A tyrosine stands out from one helix of the target, a glutathione transferase from Protostomia, beside a patch of aliphatic side chains edged by charged residues. The design modelled against this site is a 71-residue minibinder that meets it with two helices.

Target sequence: MAQYKLTYFNGRGAAEIIRQLFVVAEKDYEDIRISGEDWPKHKAAMPFGQMPVLDVDGKKLGQSYSIARYLAKQFGTISLIH

Starting binder sequence: QTLREKVEKALSTIRRLMREHKAMIRRLRALRAKQPPGSEVARMIEAQLDQLYDDVDSMIEIRKSLKRLLQ

The predicted pose of the binder on its target:
Amino acid sequence: MAQYKLTYFNGRGAAEIIRQLFVVAEKDYEDIRISGEDWPKHKAAMPFGQMPVLDVDGKKLGQSYSIARYLAKQFGTISLIH
Amino acid sequence: QTLREKVEKALSTIRRLMREHKAMIRRLRALRAKQPPGSEVARMIEAQLDQLYDDVDSMIEIRKSLKRLLQ
């Protein structure tokens, strides 16, 4: 079972559709939210210098709509919700 | 229908984001038209437009996937 970890700000923004796709698919994920105040401390450690970042079993994906397209494809092409 | 409600909310989000991106595209195209052809600013605007077009294409694919869940 894939382990998902999403890192973004506490708010809708670019991550809104990503979070909704997890809800639609009923897939568990770690929802890590960073405050705007704390962002400068984390930015240098981010693999792309930007958020959102999705970690899938240690593999890090960036670009919000690329992430969303990836998830929609993974969840939408396999009907695993019972 | 819980699944239907979740999907409809996601579709509503996608429709709003697409509208916002299309509006931004219109604004950037208008700004580009005011720049000298080939200027550095025009090239920067073109790069931003390319990104916005890619984003809209991605949202179209996400919408298709969401609609299949309602079939």

All structures and binding effects described here are computed rather than measured, and may be mistaken.

In the starting model, binder Leu17, His21, Asp55, Ser58 and Met59 surround that tyrosine, target Tyr65. The binder's first helix also runs along target Glu16, Ile17, Gln20, Val23 and Val24, while its second lies against target Leu21, Ala68, Arg69 and Ala72. Each round mutates the baseline, meaning the best design so far, and is judged against it.

Round 1 combines Asp55Glu and Ser58Gly in the second helix, and the predicted grip on the target loosens sharply. Both original residues rest against target Tyr65, and Ser58 also hydrogen-bonds to target Arg69, whereas the variant cannot be placed reliably. Glycine removes a hydroxyl and tends to destabilize helices, and glutamate lengthens an acidic side chain, so either could be responsible. Neither is kept.

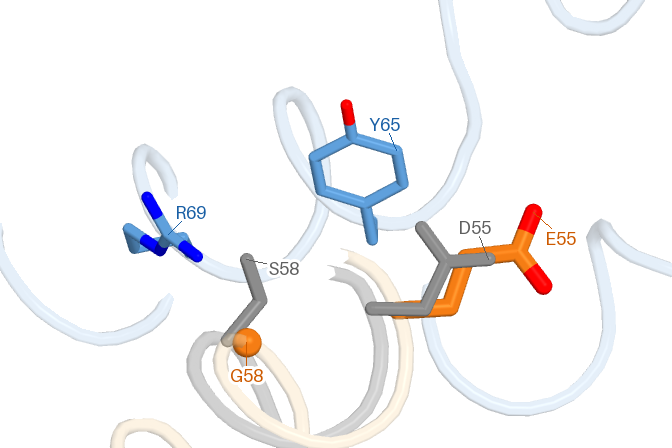
Ser58Gly and Asp55Glu near target Tyr65 and Arg69, with old side chains in gray, new ones in orange and target residues in blue. Each close-up shows one of several predicted models, with close polar atoms joined by dashes; the discussion ignores those that don't recur across predictions.

Round 2 places Ala10Pro in the first helix, and engagement with the target likely remains steady. The alanine only grazes target Ile17, Gln20 and Val24. Proline settles against Val24, while binder Lys6 and Val7 lose their packing on target Val23 and Val24, and binder Ser58 loses its hydrogen bond. The compact ring seems to be tolerated despite proline's tendency to distort helices, but the baseline stands.

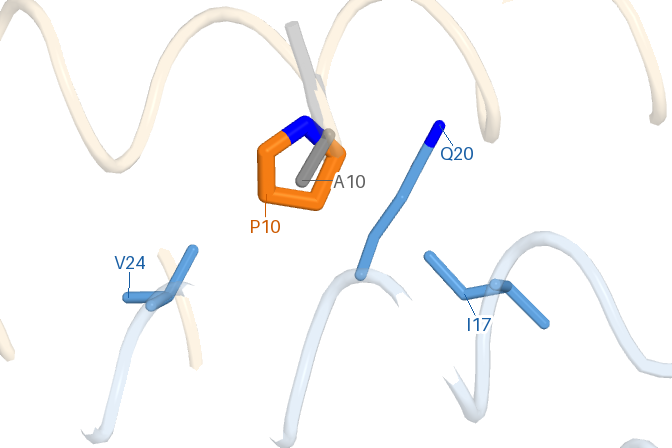
Ala10Pro with target Ile17, Gln20 and Val24.

Round 3 pairs His21Val in the first helix with Met59Ile in the second, and the modelled variant binds about as favorably as the baseline. Both positions touch target Tyr65 before and after, and binder Thr13 and Leu17 gain contact with target Ile17. Branched aliphatic groups apparently serve about as well beside the aromatic ring, and the pair is not adopted.

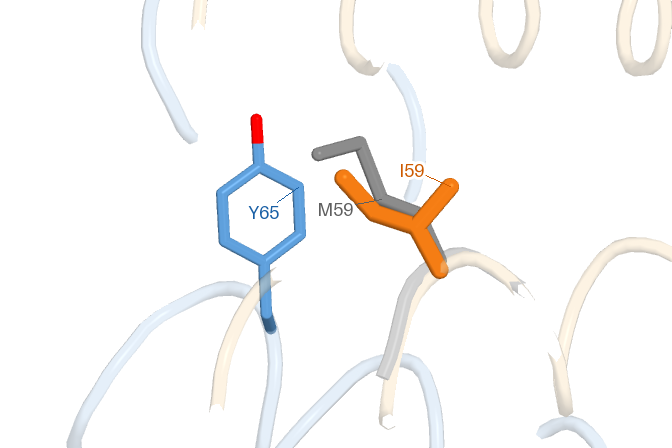
Met59Ile beside target Tyr65.

Round 4 tests Asp55Leu alone, which greatly weakens predicted affinity. The aspartate lies against target Tyr65, but with leucine no dependable arrangement of the complex emerges. Since the two side chains are similar in shape, the loss suggests that this position needs polarity, even next to an aromatic ring. The baseline keeps its aspartate.

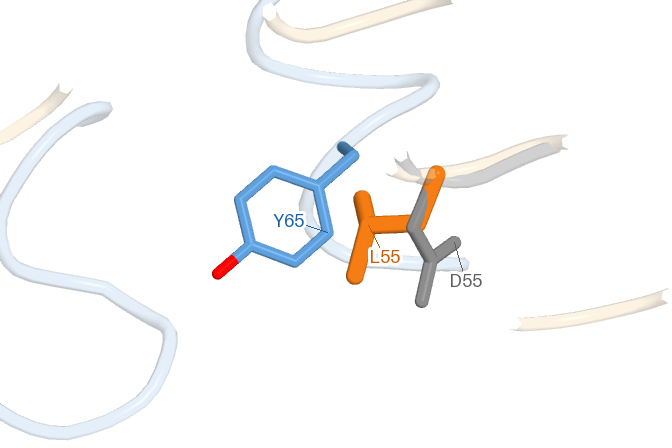
Asp55Leu beside target Tyr65, with the variant laid onto the baseline's pose.

Round 5 introduces Val7Phe and Thr13Arg in the first helix, and the computed grip becomes far looser. In the baseline, Val7 meets target Val24, while Thr13 sits against target Glu16 and hydrogen-bonds to target Gln20. The variant's placement is uncertain. Both replacements are much larger and may crowd the facing helix, although their effects cannot be separated. Both are discarded.

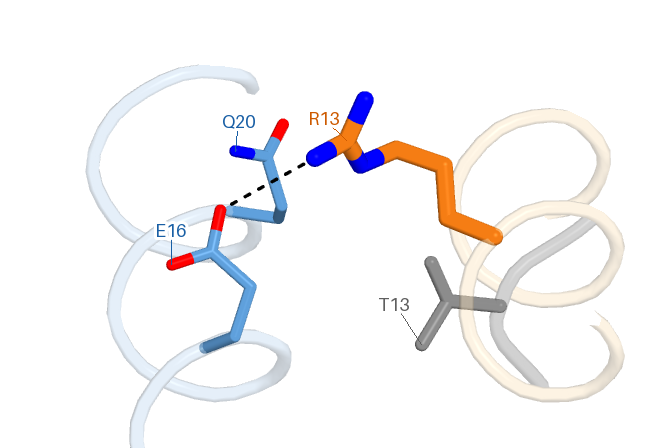
Thr13Arg with target Glu16 and Gln20.

Round 6 makes Val7Ile and Ile62Leu, and engagement likely fades a great deal. Binder Val7 touches target Val24, and Ile62, on the second helix, fits against target Ala68, Arg69 and Ala72. No trustworthy contacts can be read from the variant. Both mutations preserve hydrophobicity, which points to size or branching as the difficulty at one or both positions. The baseline is unchanged.

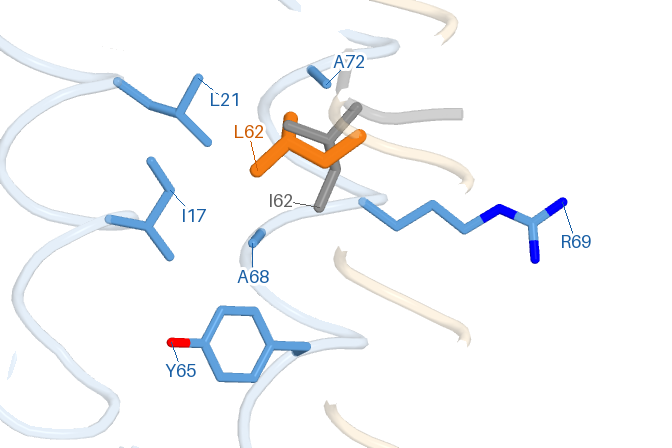
Ile62Leu among target Ile17, Leu21, Tyr65, Ala68, Arg69 and Ala72.

Round 7 puts Leu66Phe in the second helix, and in the calculations the variant binds less favorably than the baseline. The leucine contacts target Leu21, whereas the phenylalanine variant has no well-defined position on the target. A rigid ring may fit poorly into space suited to an aliphatic chain, and leucine is retained.

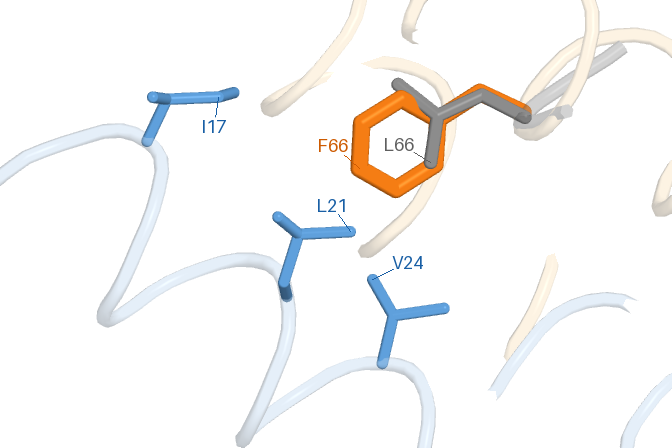
Leu66Phe with target Ile17, Leu21 and Val24.

Round 8 joins Leu17Phe in the first helix to Gln51Val in the second, leaving predicted affinity about where it is. Binder Phe17 keeps the contact with target Tyr65 and also reaches target Ile17, while Val51 gives up the glutamine's faint contact with target Gln63. There appears to be room for a ring at binder position 17, but the pair brings no net benefit and is dropped.

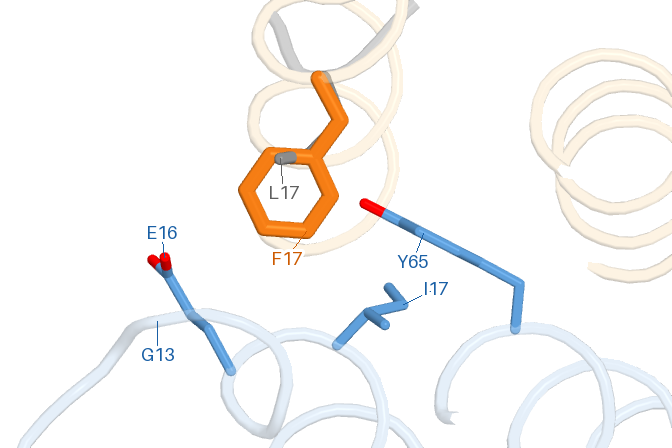
Leu17Phe with target Gly13, Glu16, Ile17 and Tyr65.

Round 9 brings Leu3Tyr to the first helix and Ser65Phe to the second, and engagement likely intensifies. Binder Ser65 touches only target Ala72, but phenylalanine spreads across target Leu21, Ala72, Phe75, Gly76 and Leu80. Binder Tyr3 meets target His82, where leucine merely brushes target Val24. Elsewhere, binder Ala10 and Ile62 gain packing, while the salt bridge from binder Lys6 to target Glu26 and the hydrogen bond from binder Ser58 disappear. Covering the nonpolar patch plausibly explains the gain, though neither mutation is tested alone. Both enter the baseline.

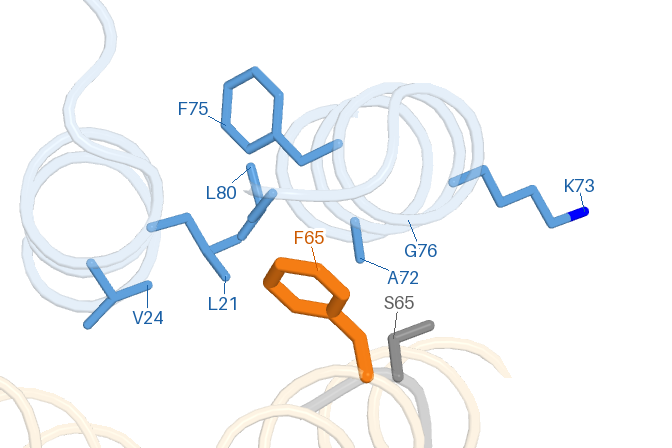
Ser65Phe with target Leu21, Val24, Ala72, Lys73, Phe75, Gly76 and Leu80.

Round 10 makes the single mutation Ile62Val, and the predicted grip tightens. In this baseline the isoleucine contacts target Ile17, Leu21, Ala68 and Arg69. Valine keeps all but Arg69, and binder Thr13 gains contact with target Ile17. Removing one carbon while preserving the branch near the backbone may let the helices seat more comfortably. Val62 is carried forward.

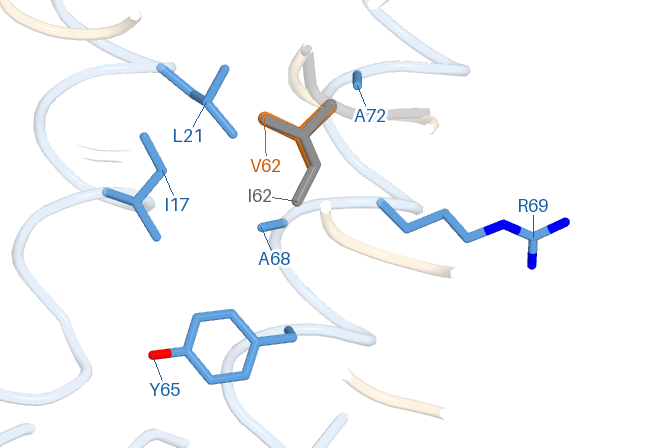
Ile62Val among target Ile17, Leu21, Tyr65, Ala68, Arg69 and Ala72.

Round 11 combines Leu17Asp with Asp55Asn, and the modelled variant binds more favorably than the baseline. Binder Leu17 lies against target Ile17 and Tyr65; aspartate gives up the former but stays against the tyrosine and hydrogen-bonds to it. Binder Asn55 maintains its predecessor's contact with the same ring, and binder Tyr3 gains target Val24. A carboxylate is a good partner for a tyrosine hydroxyl, and neutral asparagine may avoid placing two negative charges close together. The credit belongs to the pair, and both are adopted.

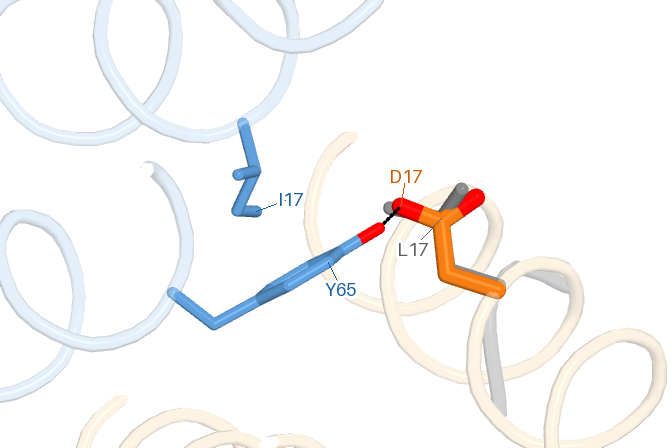
Leu17Asp with target Ile17 and Tyr65.

Round 12 tries Tyr3Phe and Ser58Lys, which leave expected affinity essentially unchanged. Binder position 3 slips to a marginal contact with target Val24, and binder Leu69 loses that residue. Lysine retains the serine's contacts with target Tyr65 and Arg69 and adds a hydrogen bond to target Ser66, but it brings a positive charge near the arginine. These effects may cancel, and the baseline stands.

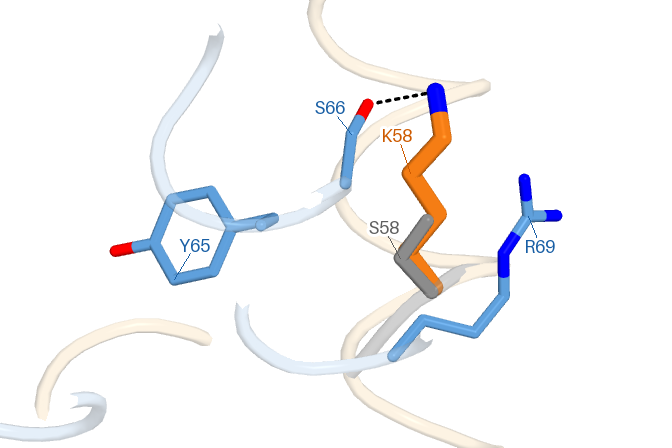
Ser58Lys with target Tyr65, Ser66 and Arg69.

Round 13 pairs Ser58Asp with Phe65Ser, and the computed grip neither tightens nor loosens appreciably. Binder Asp58 adds a salt bridge to target Arg69 and a hydrogen bond to target Ser66. Binder Ser65, however, only skims target Ala72 and leaves the rest of the phenylalanine's patch, and binder Val62 loses target Ile17 and Leu21. A polar gain may offset a nonpolar loss, but the aspartate's own value remains untested. Neither mutation is kept.

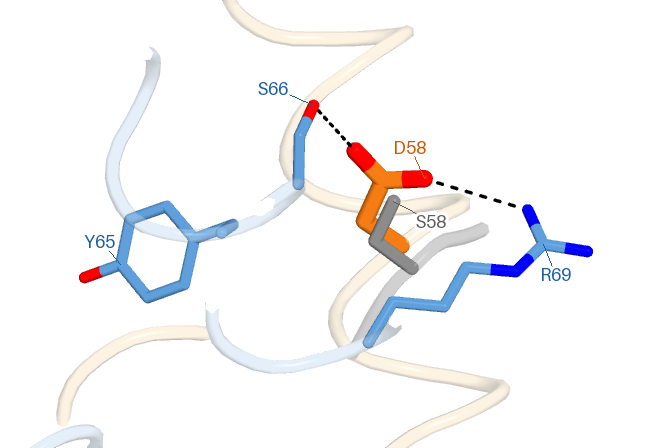
Ser58Asp with target Tyr65, Ser66 and Arg69.

Round 14 makes Val62Leu and Leu69Val in the second helix, and engagement likely fades markedly. Binder Leu62 still touches target Ile17 and Leu21 but exchanges Ala68 for Tyr65, and the shorter binder Val69 no longer reaches target Val24. Binder His21 also loses target Tyr65, and binder Phe65 loses target Leu21 and Phe75. As in round 6, leucine at position 62 accompanies a large decline, suggesting a poor fit, although a second mutation is present each time. The variant is rejected.

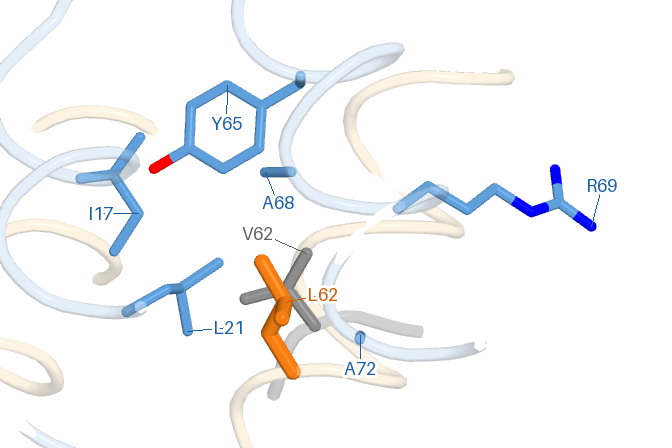
Val62Leu among target Ile17, Leu21, Tyr65, Ala68, Arg69 and Ala72.

Round 15 places Lys6Asn in the first helix, and the variant is computed to bind about as favorably as the baseline. Either side chain rests against target Val23. The lysine has no salt bridge in this baseline, which may explain why its charge is dispensable. The mutation is not carried forward.

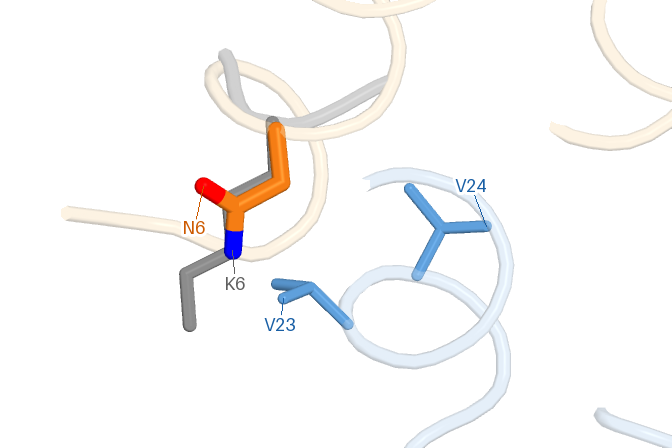
Lys6Asn with target Val23 and Val24.

Round 16 introduces Ala10Leu and Leu69Lys, which substantially weaken predicted affinity. Binder Leu10 extends from the alanine's partner, target Gln20, to target Ile17 and Leu21, while binder Thr13 and Val62 both lose that isoleucine. Lysine at binder position 69 forfeits the contact with target Val24. The larger residue at position 10 may wedge the surfaces apart, or the charged one may be a poor replacement at a nonpolar contact. Both are discarded.

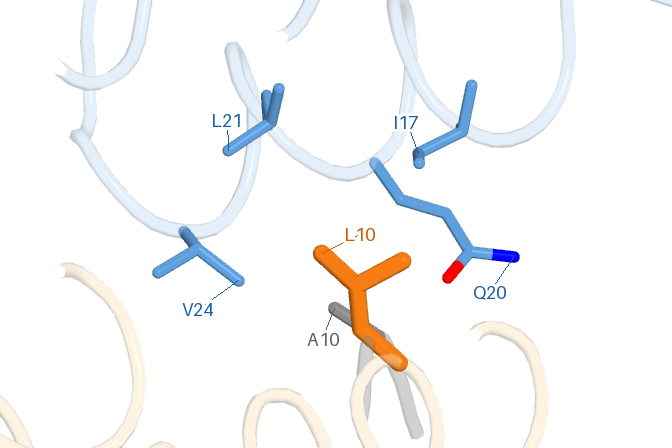
Ala10Leu with target Ile17, Gln20, Leu21 and Val24.

Round 17 combines Tyr3Phe and Lys9Leu in the first helix, and the predicted grip stays much the same. Binder Phe3 keeps target Val24 and adds target His82, while position 9 hardly reaches target Gln20 with either side chain. Binder Glu61 gains a salt bridge to target Arg69, but binder His21, Asn55 and Val62 lose packing, distant shifts that the local contacts do not explain. The hydroxyl of binder Tyr3 seems to matter little, and the baseline is retained.

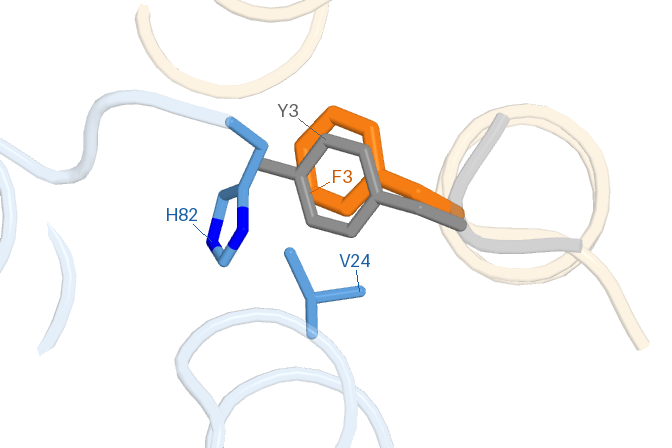
Tyr3Phe with target Val24 and His82.

The best design overall is the one from round 11, carrying Leu3Tyr, Leu17Asp, Asp55Asn, Ile62Val and Ser65Phe. It is predicted to bind far more favorably than the starting design, and its interface is modelled with confidence.

Final binder sequence: QTYREKVEKALSTIRRDMREHKAMIRRLRALRAKQPPGSEVARMIEAQLDQLYDNVDSMIEVRKFLKRLLQ

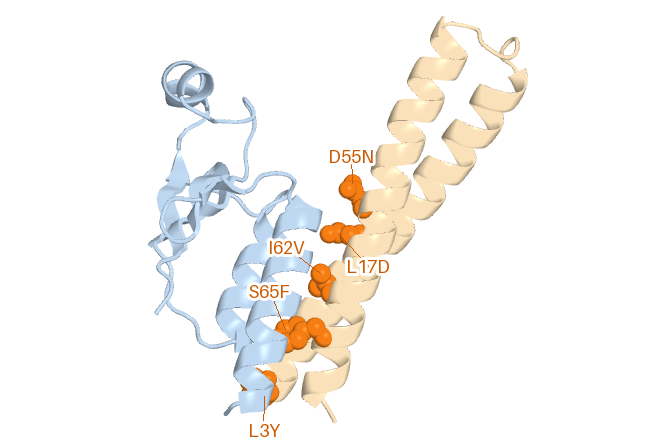
The whole final complex, with the target in pale blue, the binder in pale orange and the side chains that differ from the start as orange spheres.

The predictions favor a binder that offers polar partners to target Tyr65 and closely fitted nonpolar groups to the adjoining patch. Around the tyrosine, they favor a hydrogen-bonding aspartate at binder position 17 together with asparagine at 55, while positions 21 and 59 tolerate aliphatic replacements. On the patch, they favor a small branched valine at binder position 62 against target Ile17, Leu21 and Ala68. They also favor phenylalanine at binder position 65 over target Leu21, Ala72, Phe75 and Gly76, a gain seen together with an aromatic residue at position 3. The preferred design keeps binder Val7 and Leu69 against target Val24, compact binder Ala10 and Thr13 against target Gln20, and binder Arg16 paired with target Glu16.

The clearest things to avoid, according to the models, are leucine at binder position 55 and phenylalanine at 66, each unfavorable alone. Paired mutations also argue, less directly, against leucine at 62, added bulk at 7, 10 or 13, glutamate at 55 with glycine at 58, and a shorter or charged side chain at 69.